The target is a Txe/YoeB family addiction module toxin from Actinomycetota, or possibly one domain of it.

Target sequence: MPALTSIFFTHQAIADLEYWGKHNPDRLVKIGQLIDDAMKNPRKGIGLPKPLKYSLEGLWSRRITLEHRLVYSFDKTTLNIIQARHHYEDL

Starting nanobody, numbered sequentially along its chain: QVQLVESGGGLVQVGGSLRLSCVVSGSISGINLMGWYRQAPGKRREMVADITSSGFPFYAGSVKGRFTISRDNAKKTSYLQMNNVKPEDTGVYYCRLIDRSDYWGQGTQVTVSS

The predicted pose of the binder on its target:
Amino acid sequence: MPALTSIFFTHQAIADLEYWGKHNPDRLVKIGQLIDDAMKNPRKGIGLPKPLKYSLEGLWSRRITLEHRLVYSFDKTTLNIIQARHHYEDL
Amino acid sequence: QVQLVESGGGLVQVGGSLRLSCVVSGSISGINLMGWYRQAPGKRREMVADITSSGFPFYAGSVKGRFTISRDNAKKTSYLQMNNVKPEDTGVYYCRLIDRSDYWGQGTQVTVSS
Repeated sequence: MPALTSIFFTHQAIADLEYWGKHNPDRLVKIGQLIDDAMKNPRKGIGLPKPLKYSLEGLWSRRITLEHRLVYSFDKTTLNIIQARHHYEDL
Repeated sequence: QVQLVESGGGLVQVGGSLRLSCVVSGSISGINLMGWYRQAPGKRREMVADITSSGFPFYAGSVKGRFTISRDNAKKTSYLQMNNVKPEDTGVYYCRLIDRSDYWGQGTQVTVSS
């Protein structure tokens, strides 16, 4: 069954990945697992995926840690990584 | 202006190896993502691998353990080492750079002969 085939990272998402590589590489391993799983099914899987509401409607989150979330959107072919650090309430 | 030039494509036998290179010209920021995508005839362009400026890689499941992405920041170059290639690896391989904008190379053909 075809999963999402493309990925895009916002500039903020790339900066977040660089932060984790510098300060806690284990977080990058977790983020990679979440991304792999979201590419297979963006609505279900690991990290407690949930749709966001109100001003963030159209976005989804998965848990990296208690304090940090992977925030993303998707269409039929592409997973868009919006941020990979902090909680989405700061958006 | 930013340009991406791929090299290293060609014919390779099943189980063989091939190394692709992508040189970026022009000015890029220190926070960017380099990557490789591929497109087989009749299929959508798909992600193969991406790598952060600090060198952390992400791979498509179909290439994990067989392909390795790396980069040389001083040369503004990314590399895709393709090992144990399979017929499904045949396609046009595109270099990608995400750096404030989304940049693509013109593509290089990889053909895996059985």

All structures and outcomes here are computed predictions about the binding interface, not measurements.

## Round 1: L33F/S53D

How does the starting nanobody respond to L33→F/S53→D, in CDR1 and CDR2? It scores far below the baseline, with no reliable pose. Binder L33 packs against target F9 and I14, while S53 hydrogen-bonds to target E18. A ring might crowd the first site and a carboxylate might repel E18, but the pair cannot be separated.

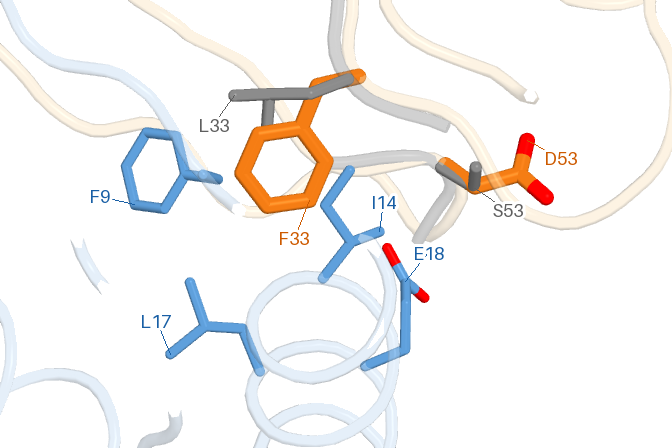
L33→F/S53→D near target F9, I14, L17 and E18, with old side chains gray, new ones orange and target residues blue. Each close-up shows one of several predicted models, with close polar atoms joined by dashes; the discussion ignores those that don't recur across predictions.

## Round 2: I31N/F56H

What about I31→N/F56→H? Much weaker binding is predicted, and the pose is uncertain. Binder I31 lies against target H11, I14 and A15, and F56 against target L28 and V29. Both replacements are more polar, which probably suits these helical surfaces poorly, though either could be responsible.

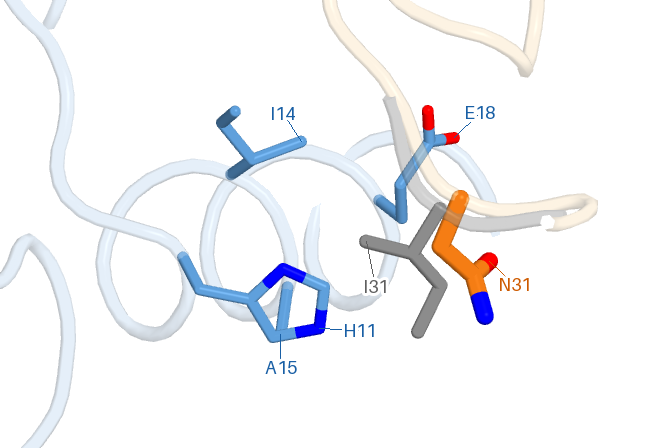
I31→N, overlaid on the earlier pose, beside target H11, I14, A15 and E18.

## Round 3: L33I/D99I

Does L33→I/D99→I help? The pair is expected to reduce affinity sharply and yields no dependable complex. The first mutation reshapes the side chain touching target F9 and I14; the second removes a CDR3 charge that has no stable target partner. These contacts do not explain so large a loss.

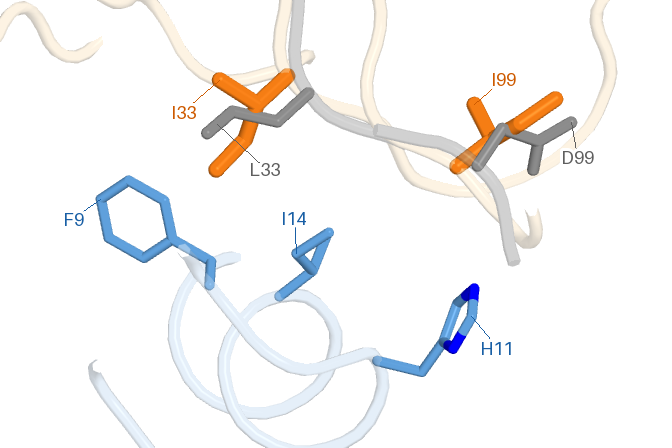
L33→I/D99→I near target F9, H11 and I14.

## Round 4: N32L

What does N32→L do in CDR1? It scores far below the baseline and cannot be placed confidently. Binder N32 only grazes target I14 and E18, so its importance may lie in shaping its own loop.

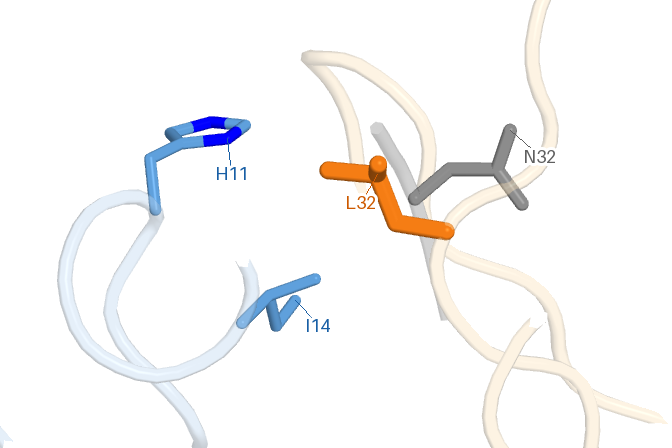
N32→L near target H11 and I14.

## Round 5: F58W

How does F58→W fare in CDR2? The variant is predicted to bind more weakly, with its pose in doubt. Binder F58 rests on target L17 and G32. Glycine lets a ring lie close to a helix, and the larger indole may not fit that space.

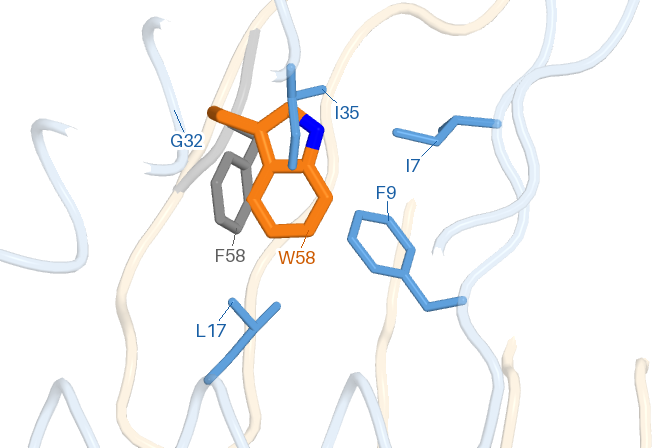
F58→W, overlaid on the earlier pose, among target I7, F9, L17, G32 and I35.

## Round 6: N32F

And N32→F? A large drop in affinity is expected, without a trustworthy pose. Two bulky hydrophobes have now lost ground at this lightly contacting position, suggesting that asparagine's size or polarity matters to CDR1.

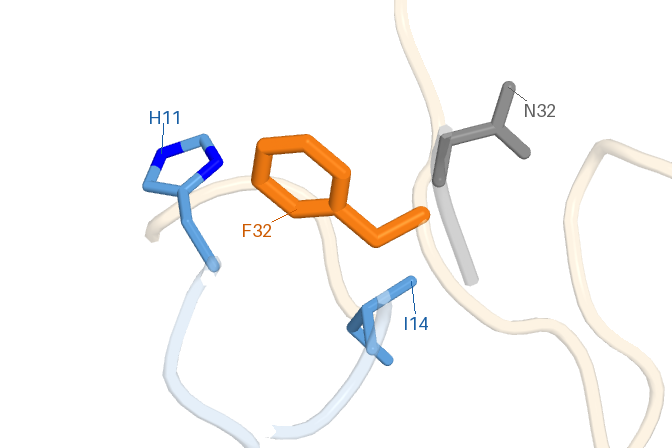
N32→F near target H11 and I14.

## Round 7: F56M

What follows from F56→M? Predicted binding is far weaker, and no convincing complex emerges. Methionine is still hydrophobic, so the packing on target L28 and V29 may also depend on phenylalanine's flat, rigid shape.

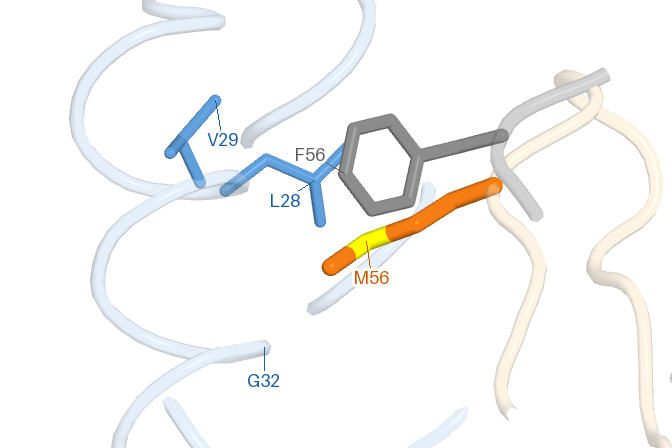
F56→M beside target L28, V29 and G32.

## Round 8: S53T/R100Y

How does S53→T/R100→Y compare? It is predicted to bind much more tightly and becomes the baseline. Binder T53 keeps the backbone hydrogen bond to target E18 but loses serine's side-chain bond. In CDR3, Y100 packs against target H11, which arginine only brushed. Ring-on-ring contact is a plausible source of the gain, but neither mutation is tested alone.

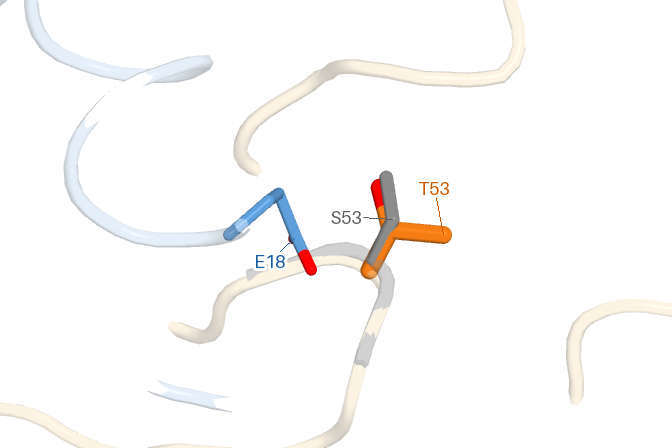
S53→T beside target E18.

## Round 9: I98F

What happens with I98→F in CDR3? It scores below the new baseline. The ring contacts target F8 and I14 just as isoleucine does, and binder F58 even gains target I35. The contacts leave the loss unexplained; isoleucine may simply fit better.

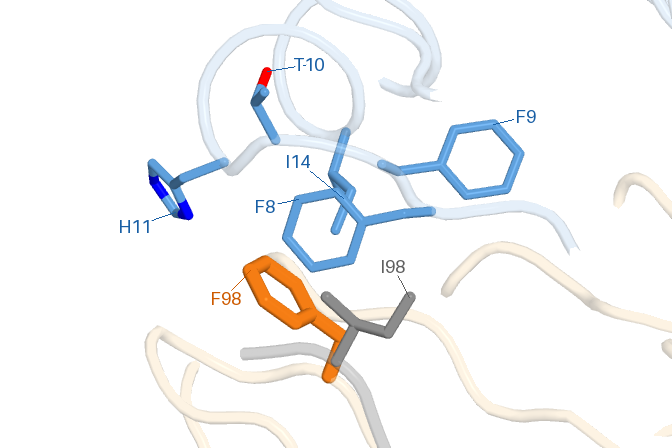
I98→F among target F8, F9, T10, H11 and I14.

## Round 10: F56N

Where does F56→N land? It falls far below the baseline, with no reliable pose. A small polar amide is presumably a poor cover for the nonpolar side chains of target L28 and V29.

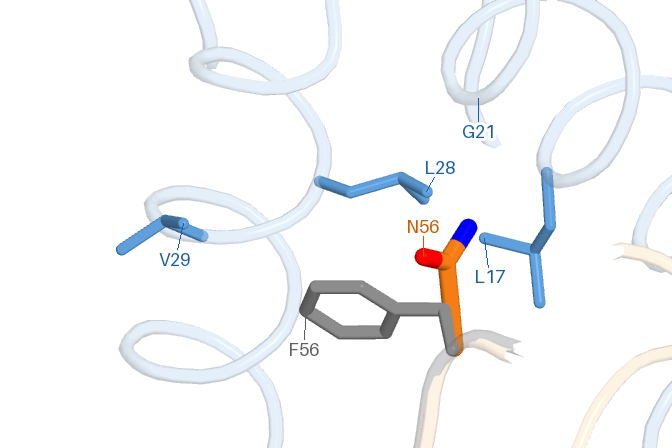
F56→N, overlaid on the earlier pose, near target L17, G21, L28 and V29.

## Round 11: I98R

What is the effect of I98→R? It is expected to reduce affinity greatly. Arginine keeps the contact with target F8 and hydrogen-bonds to the backbone of target F9, while binder F58 again reaches target I35. However, packing on target I14 disappears, and the new bond probably cannot repay placing a charge in a hydrophobic site.

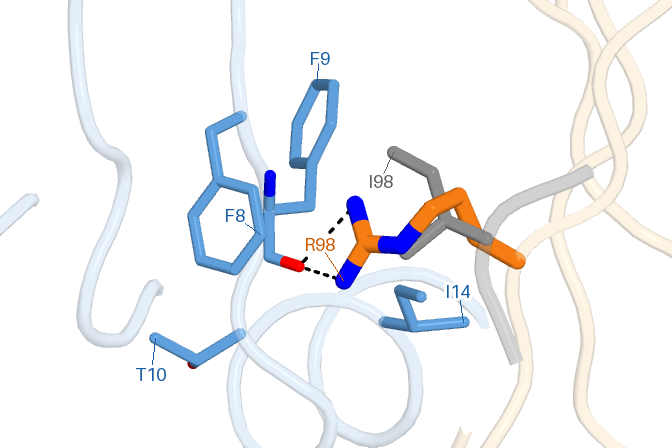
I98→R among target F8, F9, T10 and I14.

## Round 12: L33I/F56Q

How does L33→I/F56→Q perform? Far weaker binding is predicted, and the pose is unresolved. Position 33, facing target F9 and I14, stays hydrophobic, whereas position 56 offers an amide to target L28 and V29. Round 10 makes glutamine the likelier cause, without proving it.

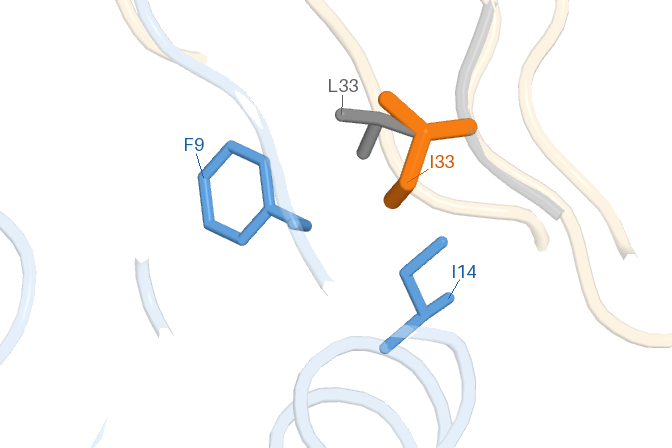
L33→I, overlaid on the earlier pose, beside target F9 and I14.

## Round 13: F56Y/Y100M

Does F56→Y/Y100→M change the picture? It scores below the baseline. Binder Y56 preserves the packing on target L28 and V29, but M100 hardly reaches target H11. Binder I31 also gives up target H11 and A15 while gaining E18. The loss seems to centre on H11, although tyrosine's added hydroxyl at 56 could contribute.

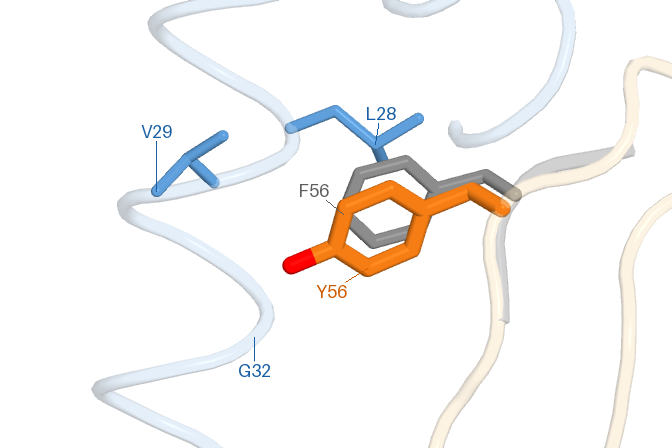
F56→Y beside target L28, V29 and G32.

## Round 14: F56T

What does F56→T bring? It is expected to reduce affinity. Threonine still touches target L28 but loses V29, consistent with a side chain too short to span both.

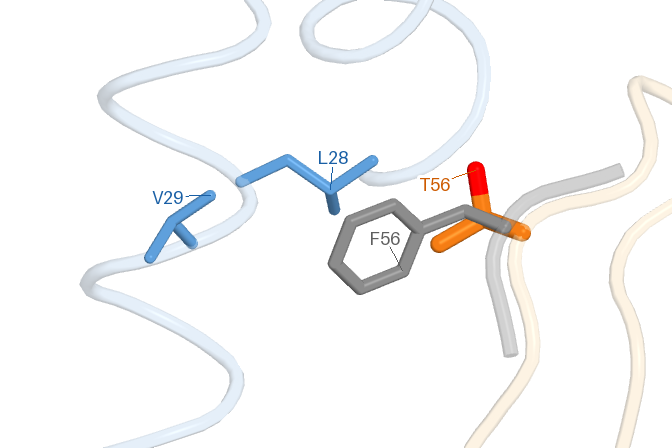
F56→T beside target L28 and V29.

## Round 15: L33I

What does L33→I do alone? It is expected to enhance affinity and joins the baseline. Isoleucine retains target F9 and I14, and binder I31 adds contact with target E18, perhaps because branching nearer the backbone adjusts CDR1. This implicates F56→Q in round 12. D99→I is likewise suspect in round 3, though that baseline differed.

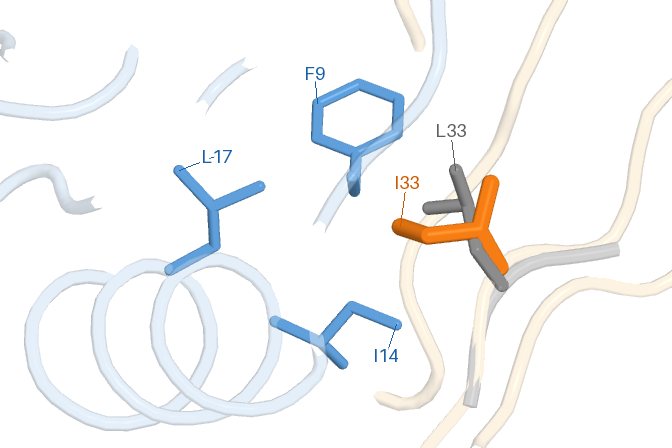
L33→I beside target F9, I14 and L17.

## Round 16: Y100Q

How does Y100→Q fare? The variant is predicted to bind far more weakly and has no confident placement. In the baseline, binder Y100 both packs against target H11 and hydrogen-bonds to it. Glutamine can form hydrogen bonds but lacks a ring, so aromatic packing appears important here.

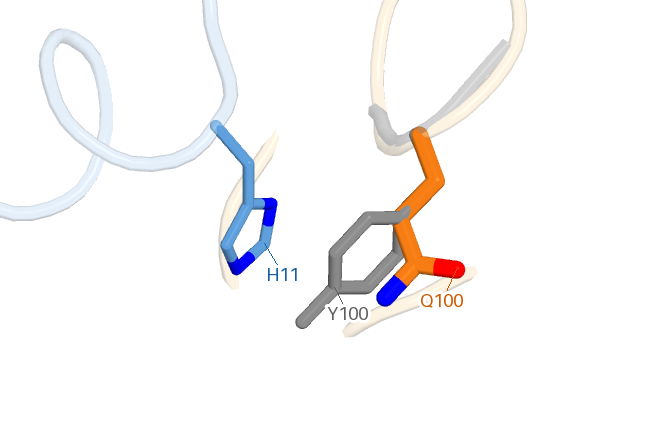
Y100→Q, overlaid on the earlier pose, beside target H11.

## Round 17: D50F

What comes of D50→F in CDR2? It scores above the baseline and is carried forward. Aspartate scarcely touches target I7 and F9, whereas phenylalanine packs against both. Replacing a charge with a ring beside these hydrophobic strand residues apparently outweighs binder F58 losing contact with target L17.

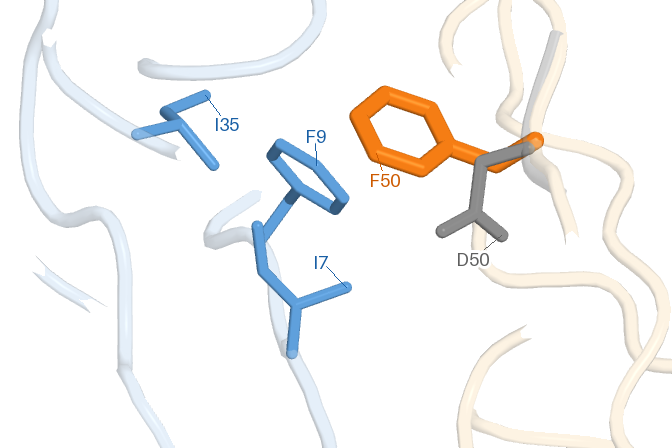
D50→F beside target I7, F9 and I35.

## Round 18: R96T

What does R96→T do in CDR3? A large loss of affinity is expected, so the baseline stands. Binder R96 hydrogen-bonds to the backbone of target I7, while the shorter threonine makes no lasting contact. The pose shifts: binder I31 leaves target H11 and A15, and binder Y37 loses its hydrogen bond to target S6. Arginine seems to anchor the wider arrangement.

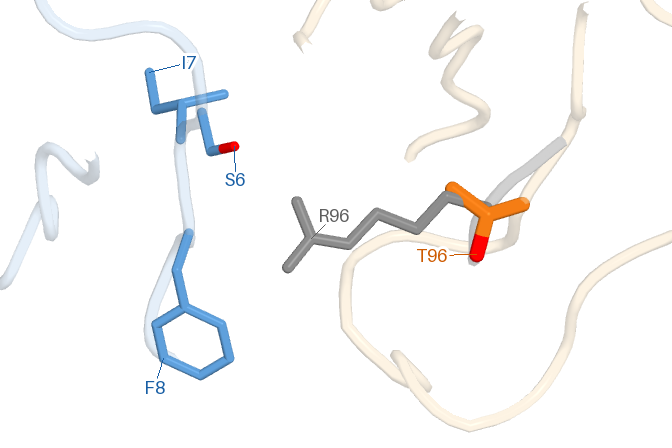
R96→T near target S6, I7 and F8.

## The resulting design

The best design carries L33→I/D50→F/S53→T/R100→Y. It scores far above the start, and its interface is predicted with confidence.

Final sequence: QVQLVESGGGLVQVGGSLRLSCVVSGSISGINIMGWYRQAPGKRREMVAFITTSGFPFYAGSVKGRFTISRDNAKKTSYLQMNNVKPEDTGVYYCRLIDYSDYWGQGTQVTVSS

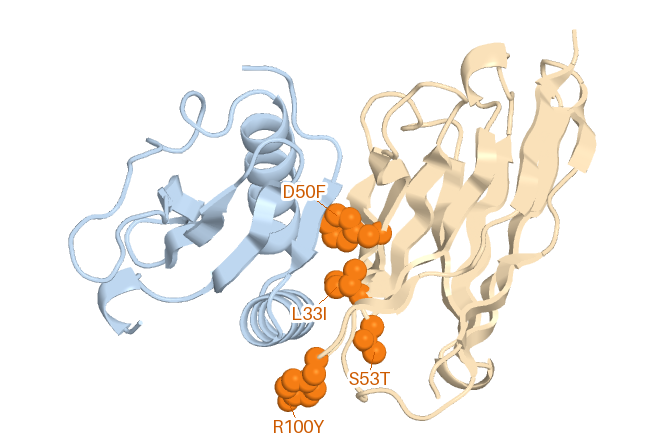
The final complex, with the target pale blue, the binder pale orange and side chains that differ from the start as orange spheres.

## What this target wants

The predictions favor well-fitted hydrophobic side chains against target I7, F8, F9 and I14: phenylalanine at binder position 50 and isoleucine at 33 and 98. On the target's helices, they favor phenylalanine at binder 56 for L28 and V29, phenylalanine at 58 for G32, and tyrosine at 100 for H11, with binder I31 packing nearby.

Polar contacts appear to position this surface, notably binder R96 reaching the target's I7 backbone. The model also shows binder Y37, R45 and M47 hydrogen-bonding along target T5 to I7, binder T53 and S54 engaging target E18, and binder K64 forming a salt bridge with target D36. None of these last contacts is tested in isolation.

The predictions argue against losing the ring at binder 56 or 100, shortening R96, placing arginine at 98, or putting bulky hydrophobes at 32. Larger rings at 58 and 98 also score lower, so added bulk is favored only where there seems to be room, as at 50.